Editing a nanobody against a bacterial HD/PDEase domain-containing protein

Target, a bacterial HD/PDEase domain-containing protein: MKRSKALIEGGQTERLHATFHHRPYSVAVHSWNMVALLEVLNPGASLRLTKACLFHDVAERWVGDMPAPAKWWLTPDAGKAFGEVEARLKRDLMVDYEEGLNEVERQWLKAMDLLELCLFCGDELNLGNRDVDQIINVCHRLLAQDWVPKEVRDFVAHLQWERTPDKFDSEFEK

Starting nanobody: EVQLVESGGGLVQAGGSLRLSCVASGIIYKDTLMAWYRQPPGNERDWVATIEGSNTYYADSVKGRFTVSRDNAKNTLYLQMNSLEPEDTATYYCWDWFHDIWGQGTLVTVSS

Co-folded model of the target and the binder:
């Protein structure tokens, strides 16, 4: 398989296929948005971190985003083998930029991945999509963790959406 | 259905150690994101540690003292807590990101 064709086609994979959403959401859109957010929030980011954001999900075309029901049937060995196939595909495509990131850069990569998903779902919520409420709540909880870069935590703190309050935060103490 | 059950809490003197366990029933989570939170008496729930694959993250207040780990074969998440301080007194909860579920919690009391 030609590397250039594989990298371009990897961007065509549809994301979030197990959740209803109004707008198209491809790996290419996700990856572009991650790099755009990185430029705004960390303009001094290394080239390796930028490429890691760009190619983070390229392998999803061949391994897919595994939905929860499928994960329920994994054995320990099957789950490990799945991750190894994905890593091998990225190495074969020469886009395994994650392996060279330091701890702070890995934190930025994960934060950009979560923030981009959160913003996509926020826009879906503004279009009336209530199927994304739980995803937004979970992303907000993760993005509030102290390891998340302060620039990202501050950005999230200023976001304003109408969303269902976090079930745990709004219910009686359990 | 997925359930999380924490155990290993108890009374310990300052400077002591405890190891908490969180057993997931019904589902095998390979390298998915899980976290420990704690709720001190009369306070809001605070983040403690997160694990995703081989990556671990810690709140500043516990870094160097606490270690999060997992045993995928046993569907168990661990929190090793060393050099415990009275400020570590809290109910500790495990959280699974993918299913957005919490355990019932296990109480840790650190006496001075």
């Amino acid at each position: 398989m030609k590397r250039s064709k594989a990298l371009i086609e990897g961007g065509q994979t549809e994301r979030l296929h197990a959740t209803f959403h109004h707008r198209p959401y491809s790996v290419a859109v996700h990856s572009w948005n991650m790099v755009a957010l990185l430029e705004v929030l960390n303009p001094g980011a290394s080239l390796r971190l930028t490429k890691a954001c760009l190619f983070h999900d390229v392998a999803e075309r061949w391994v897919g985003d595994m939905p929860a029901p499928a994960k329920w049937w994994l054995t320990p060995d099957a789950g490990k083998a799945f991750g190894e196939v994905e890593a091998r595909l990225k190495r074969d495509l020469m886009v395994d930029y994650e392996e060279g990131l330091n701890e702070v850069e890995r934190q930025w990569l994960k934060a950009m991945d979560l923030l981009e998903l959160c913003l996509f779902c926020g826009d879906e919520l503004n279009l009336g999509n209530r199927d994304v409420d739980q995803i937004i709540n979970v992303c907000h909880r993760l993005l509030a963790q102290d390891w998340v870069p302060k620039e990202v935590r501050d950005f999230v703190a200023h976001l304003q959406w109408e969303r269902t309050p976090d079930k745990f935060d709004s219910e009686f103490e359990k | 259905e997925v359930q999380l059950v924490e155990s290993g809490g108890g009374l310990v003197q300052a400077g002591g150690s405890l190891r908490l366990s969180c057993v997931a029933s019904g589902i095998i989570y390979k390298d998915t994101l899980m976290a420990w939170y704690r709720q001190p008496p009369g306070n809001e729930r605070d983040w403690v540690a997160t694990i995703e694959g081989s990556n671990t993250y810690y709140a500043d207040s516990v870094k160097g003292r606490f270690t999060v780990s997992r045993d995928n074969a046993k569907n168990t998440l661990y929190l090793q807590m060393n050099s415990l301080e009275p400020e570590d007194t809290a109910t500790y909860y495990c959280w699974d990101w993918f299913h957005d579920i919490w355990g019932q919690g296990t109480l840790v009391t650190v006496s001075s």

The site was mostly helical. The nanobody's CDR3 lay against target Q134, V138, R141 and L142 and reached A68 and W72. Its CDR2 and neighbouring framework met target K110 and the Q145 to W147 loop, while CDR1 touched W72, P76 and L142. Nothing was measured: all structures and outcomes here were computed predictions.

Residues were numbered sequentially along each chain, not by an antibody scheme. A script chose the edits, always in the binder, and each variant was compared with its parent, the best design up to then.

Round 1 made I28->T, W95->F and F98->N. I28 had no steady contact, W95 lay against target V138, R141 and L142, and F98 touched target A68. What these edits did to predicted binding was weaken it. The variant could not be placed on the target with confidence. Shrinking one aromatic side chain and making another polar probably cost nonpolar contact, though the edits could not be judged separately.

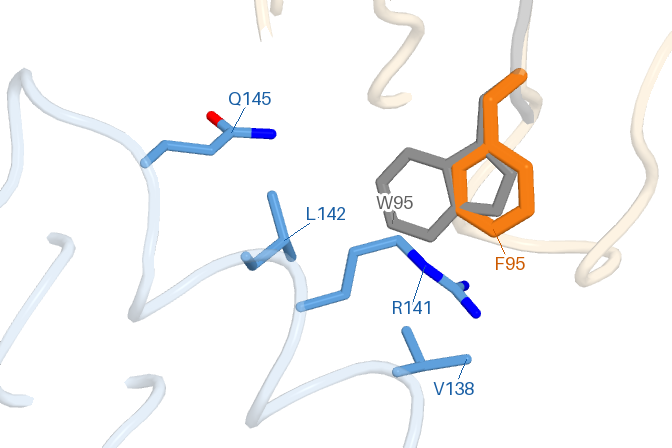
W95->F overlaid on the parent's pose near target V138, R141, L142 and Q145, with the old side chain gray, the new one orange and target residues blue. In every panel, a dashed line is a polar contact in that particular model; only those that persist from model to model count as bonds in the text.

Round 2 made K30->V and D100->V. K30 rested on target P76, while D100 touched target V138, hydrogen-bonded to Q134 and formed a salt bridge with R141. After these edits, the binder was predicted to hold the target more loosely than the parent did. No reliable pose emerged. Valine can neither pair with arginine nor hydrogen-bond through its side chain, which made position 100 the likelier cause.

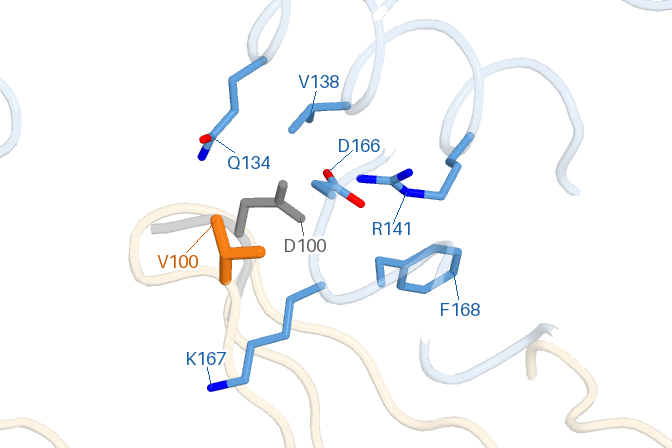
D100->V with target Q134, V138, R141 and F168.

Round 3 made S54->D and H99->R. S54 had no steady contact, and H99 leaned on target W72. The likely effect was that modelled binding got neither stronger nor weaker, and the starting design remained the parent. D54 also stayed clear of the target, and R99 only grazed target Q134. Binder I27 and Y29 picked up target W73 and L74 respectively, perhaps offsetting the lost histidine contact.

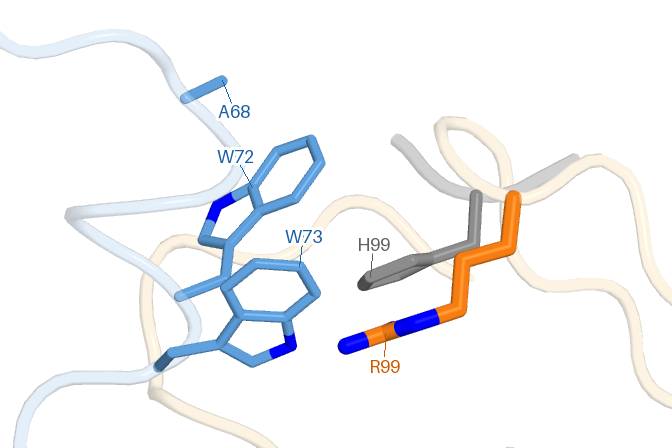
H99->R with target A68, W72 and W73.

Round 4 made L33->I and W97->F. L33 touched target L142, and W97 lay on target V138 and L142. The pair appeared to improve predicted binding, and both edits were carried into a new parent. I33 kept L142, while F97 kept the tryptophan's partners and added target L114 and C139. The backbone of binder H99 also gained a hydrogen bond to target Q134. The smaller, wholly nonpolar ring may have settled better into this hydrophobic patch, although I33 could have contributed.

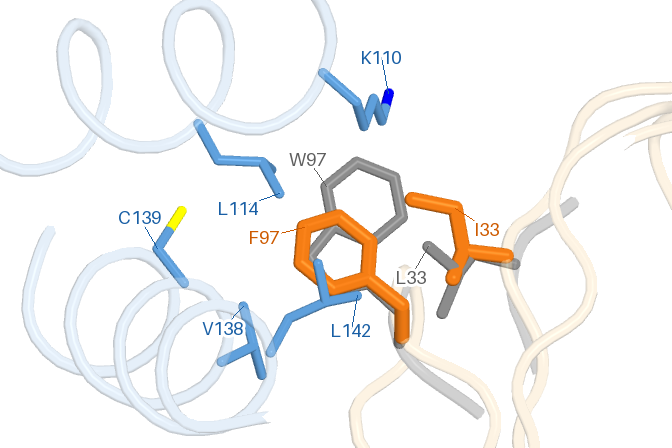
W97->F and L33->I with target K110, L114, V138, C139 and L142.

Round 5 made E52->N and Y57->D in CDR2. E52 formed a salt bridge with target K110, and Y57 lay against target Q107 and W147. Predicted binding strength seemed far lower than for the parent, and the variant had no dependable placement. Asparagine removed the charge facing the lysine, and aspartate offered no ring to the tryptophan. Either loss could have been responsible.

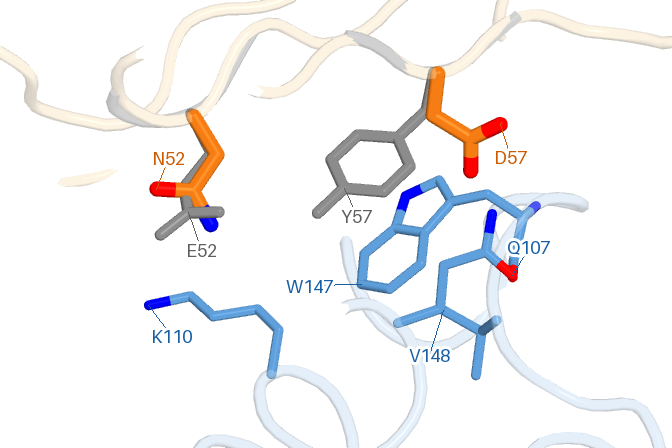
E52->N and Y57->D overlaid on the parent's pose near target Q107, K110 and W147.

Round 6 made I33->Q, Y57->W and W95->F. I33 touched target L142, Y57 met Q107 and W147, and W95 covered V138, R141 and L142. What the edits did to computed binding was weaken it sharply, leaving the pose uncertain. Glutamine put a polar amide beside a leucine, and both aromatic swaps changed ring size. W95->F had now appeared in two losing variants, though never alone.

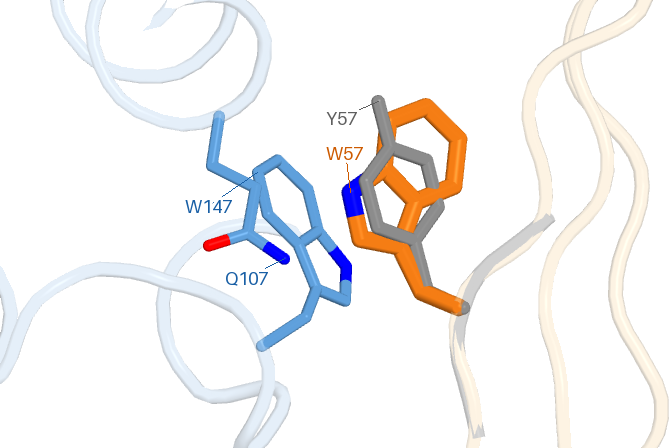
Y57->W overlaid on the parent's pose near target Q107 and W147.

Round 7 made I27->Y, E52->D and Y57->Q. I27 touched target W72, E52 paired with K110, and Y57 rested on Q107 and W147. After these edits, the binder was expected to hold the target much more loosely than the parent did. The prediction settled on no clear arrangement. Since aspartate preserved the charge at 52, the missing ring at 57 or the added bulk at 27 seemed more plausible causes.

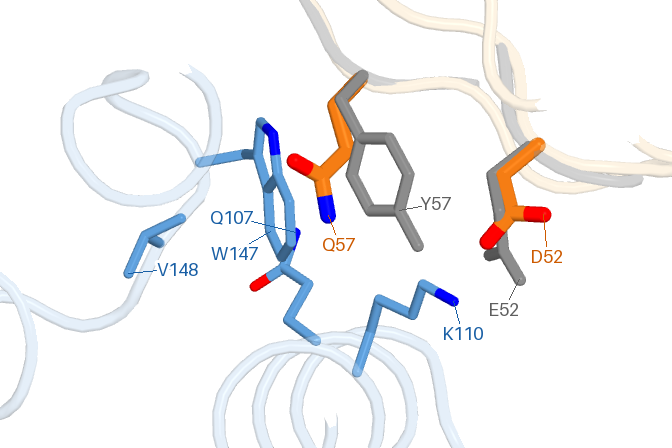
Y57->Q and E52->D overlaid on the parent's pose near target Q107, K110 and W147.

Round 8 made I33->V and F97->K. I33 touched target L142, and F97 sat among target L114, V138, C139 and L142. The likely effect was that modelled binding got far weaker, and no trustworthy complex formed. Burying a lysine among nonpolar side chains is costly without a partner for its charge, which probably mattered more than trimming I33.

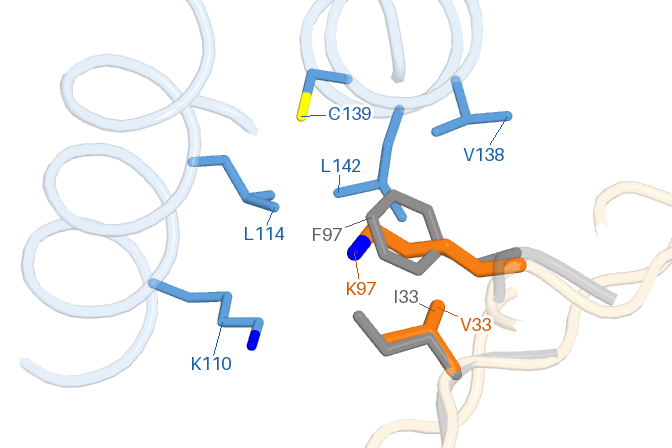
F97->K and I33->V overlaid on the parent's pose near target K110, L114, V138, C139 and L142.

Round 9 made W95->L and F98->E. W95 spanned target V138, R141 and L142, and in this parent F98 lay on target W72. The edits appeared to impair predicted binding severely, and the binder's position was unresolved. Leucine lacks the broad face that tryptophan can lay along an arginine, and glutamate replaced an aromatic contact with a charge. Both changes plausibly hurt.

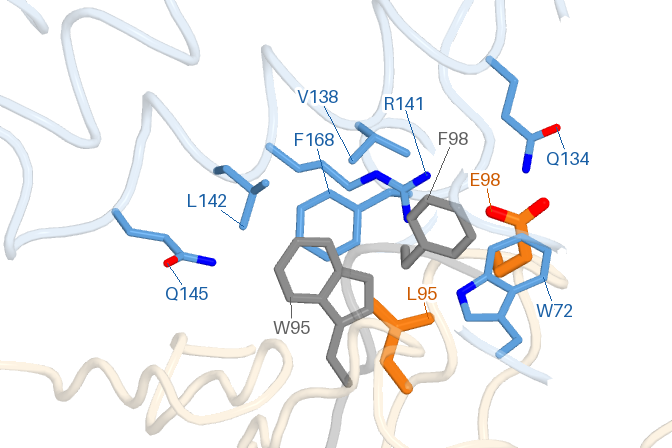
W95->L and F98->E with target W72, V138, R141 and L142.

Round 10 made Y29->V, H99->Y and D100->E. Y29 touched target W72, the H99 backbone bonded to target Q134, and D100 met Q134 and V138 while pairing with R141. Computed binding strength seemed far below the parent's, with no credible pose. Glutamate kept the charge but lengthened the side chain, so the salt bridge may have needed aspartate's shorter reach. The other two edits could not be excluded.

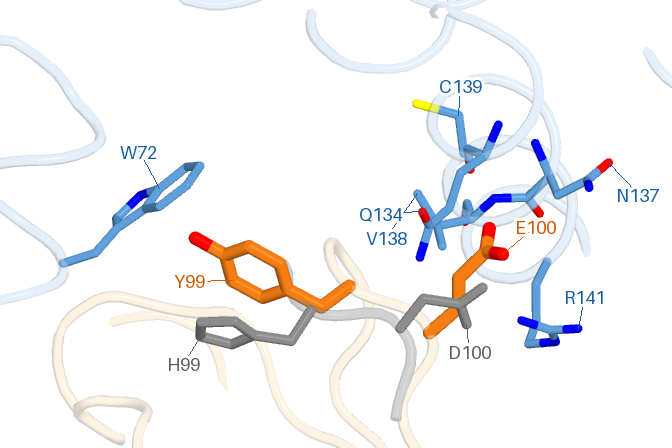
D100->E and H99->Y overlaid on the parent's pose near target W72, Q134, V138 and R141.

Round 11 made Y29->L, K30->R and Y57->L. Y29 lay on target W72, K30 just brushed G79, and Y57 met Q107 and W147. What these edits did to predicted binding was weaken it greatly. No placement was convincing. If position 57 was responsible, a nonpolar side chain was not enough there, and tyrosine's flat shape or hydroxyl mattered.

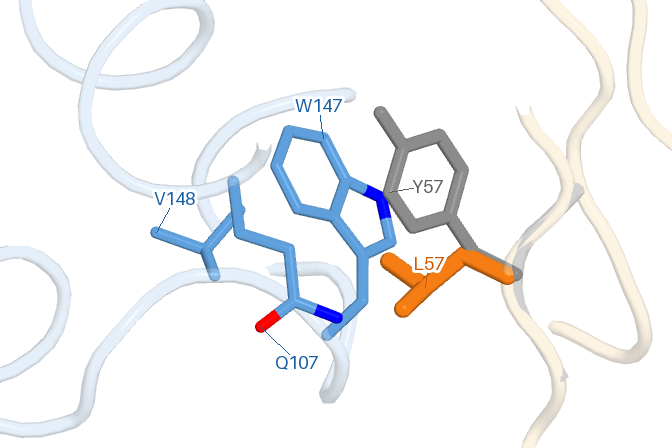
Y57->L overlaid on the parent's pose near target Q107 and W147.

Round 12 made Y29->I and T50->F. Y29 touched target W72, and T50 hydrogen-bonded to target Q145. After these edits, the modelled binder held the target far more loosely than the parent did, and its orientation was uncertain. Phenylalanine removed the hydroxyl and probably crowded Q145, which also bonded to binder Y37 and W47 in the starting design.

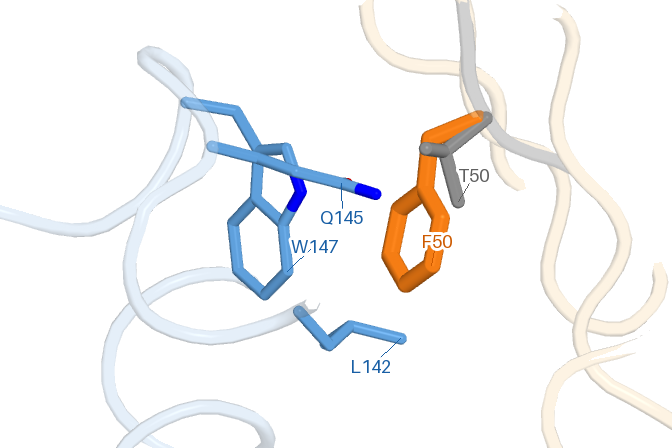
T50->F overlaid on the parent's pose near target L142, Q145 and W147.

Round 13 made I33->V, T56->P and D100->Q. I33 touched target L142, T56 had no steady partner, and D100 met Q134 and V138 and paired with R141. The likely effect was that computed binding got much weaker, again without a reliable pose. Glutamine can form hydrogen bonds but not a salt bridge, a possible cause, although the shorter V33 was also suspect.

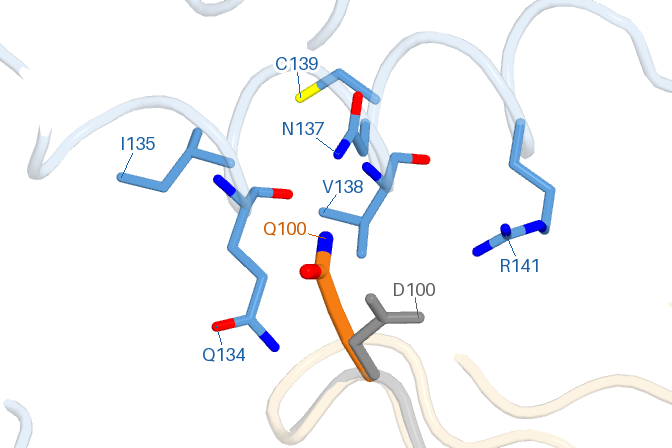
D100->Q overlaid on the parent's pose near target Q134, V138 and R141.

Round 14 made I27->F and W95->Y. I27 touched target W72, and W95 lay across V138, R141 and L142. The pair appeared to impair predicted binding badly, and the complex was poorly defined. Tyrosine, like phenylalanine and leucine before it, may have been too small to replace the double ring at 95. An aromatic residue at 27 had also featured in the round 7 loss.

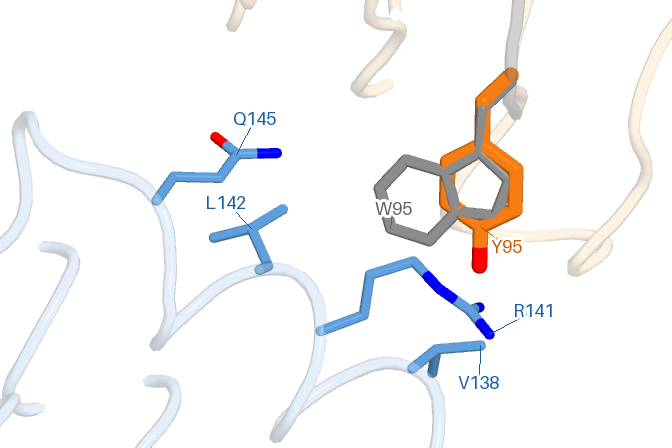
W95->Y overlaid on the parent's pose near target V138, R141, L142 and Q145.

Round 15 made E52->D, T56->P and H99->R. E52 lay against target K110 in a salt bridge, T56 had no steady contact, and H99 bonded to target Q134 through its backbone. Predicted binding strength seemed higher than for the parent, and all three edits were carried forward. D52 kept the salt bridge, R99 kept the backbone bond, P56 stayed off the target, and binder F98 regained target A68. These small contact changes did not clearly explain the gain, though proline may have stiffened CDR2. The result suggested that E52->D and T56->P had not driven the losses in rounds 7 and 13.

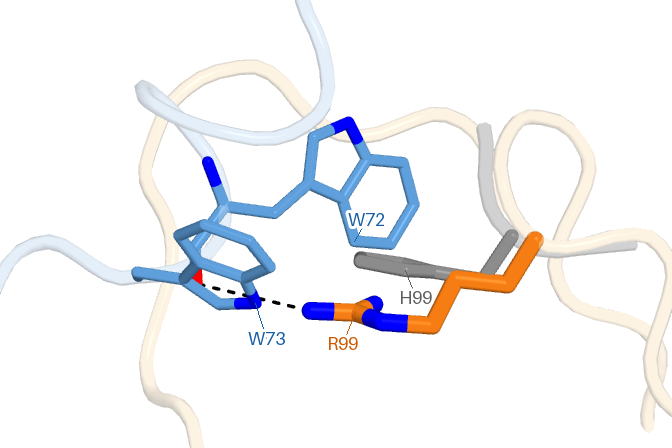
H99->R with target W72 and W73.

Round 16 made Y29->I and R99->N. Y29 touched target W72, and the R99 backbone bonded to target Q134. What the edits did to modelled binding was leave it about as it was, so the parent was retained. N99 kept the backbone bond and touched W72, while binder I29 and F98 both lost contact with that tryptophan. A backbone bond needs no particular side chain, which may explain the tolerance at 99. That Y29->I was tolerated here pointed to T50->F as the trouble in round 12.

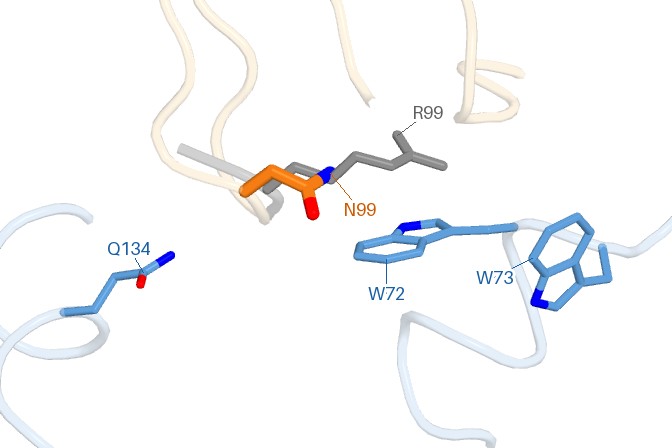
R99->N with target W72, W73 and Q134.

Round 17 made Y57->N and F97->Y. Y57 rested on target Q107 and W147, and F97 on V138, C139 and L142. After these edits, the binder was predicted to hold the target far more loosely than the parent did. It could not be positioned with any certainty. Position 57 again lost its ring, and the new hydroxyl at 97 may have pointed into nonpolar surroundings.

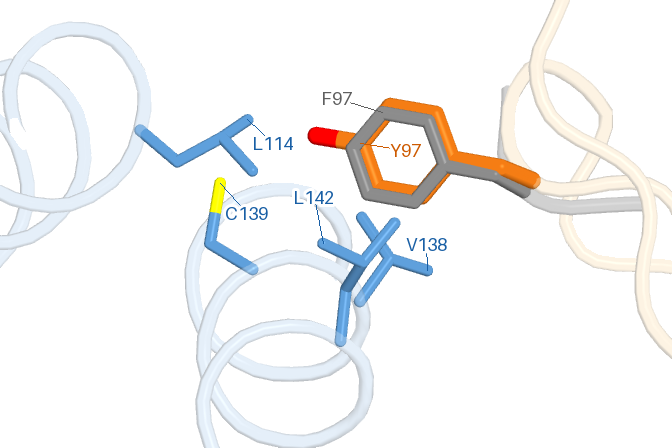
F97->Y overlaid on the parent's pose near target L114, V138, C139 and L142.

Round 18 made Y29->H and F98->W. Y29 touched target W72, and F98 touched A68 and W72. The likely effect was that computed binding got stronger, and both edits were kept. W98 held A68 and W72 and extended to target L117, while H29 lay against target K71 and L74. Binder I27 left W72, and R99 lost its backbone bond to Q134. The larger ring probably filled more of the hydrophobic surface, but the changed CDR1 contacts could also have helped.

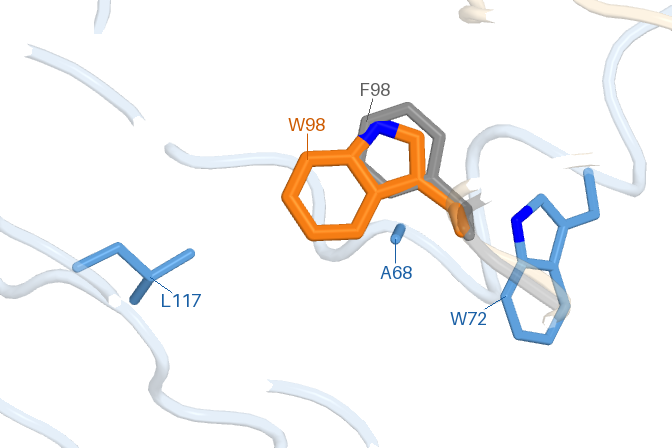
F98->W with target A68, W72 and L117.

The round 18 variant was the best overall, predicted to bind far better than the start, with a moderately confident interface. It carried Y29->H, L33->I, E52->D, T56->P, W97->F, F98->W and H99->R.

Final nanobody: EVQLVESGGGLVQAGGSLRLSCVASGIIHKDTIMAWYRQPPGNERDWVATIDGSNPYYADSVKGRFTVSRDNAKNTLYLQMNSLEPEDTATYYCWDFWRDIWGQGTLVTVSS

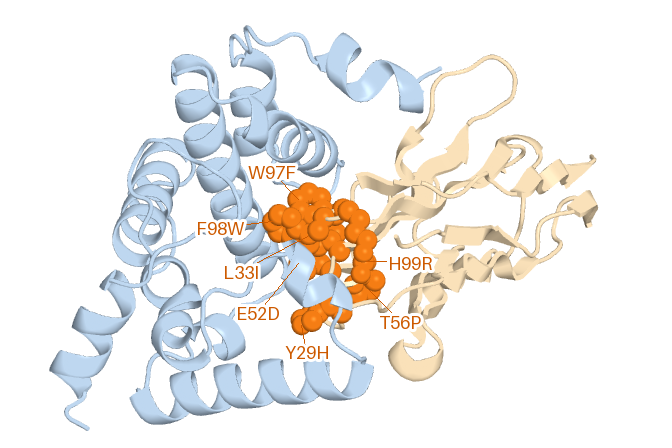
The whole final complex, with the target pale blue, the binder pale orange and side chains that differ from the start as orange spheres.

Because edits always came in groups, the preferences at single positions remained inferences. The predictions favored a hydrophobic core around target V138 and L142, built from binder W95, which also covered R141, F97, which reached L114 and C139, and I33. They favored a large aromatic residue at binder 98, best of all tryptophan, against target A68, W72 and L117. Around that core they favored an acid at binder 52 for target K110, aspartate at 100 for R141, tyrosine at 57 for Q107 and W147, and the small hydroxyl-bearing T50 for Q145. Binder Y37, W47 and W102 supported the contacts with target Q145 and R141 and were never edited.

The predictions left more freedom at binder 29, 54, 56 and 99. They disfavored variants with charged or polar replacements at 33, 97 or 98, valine at 33, bulky rings at 27 or 50, or no acid at 52. Every variant that replaced W95, Y57 or D100, even with a close chemical relative, was predicted to bind more weakly.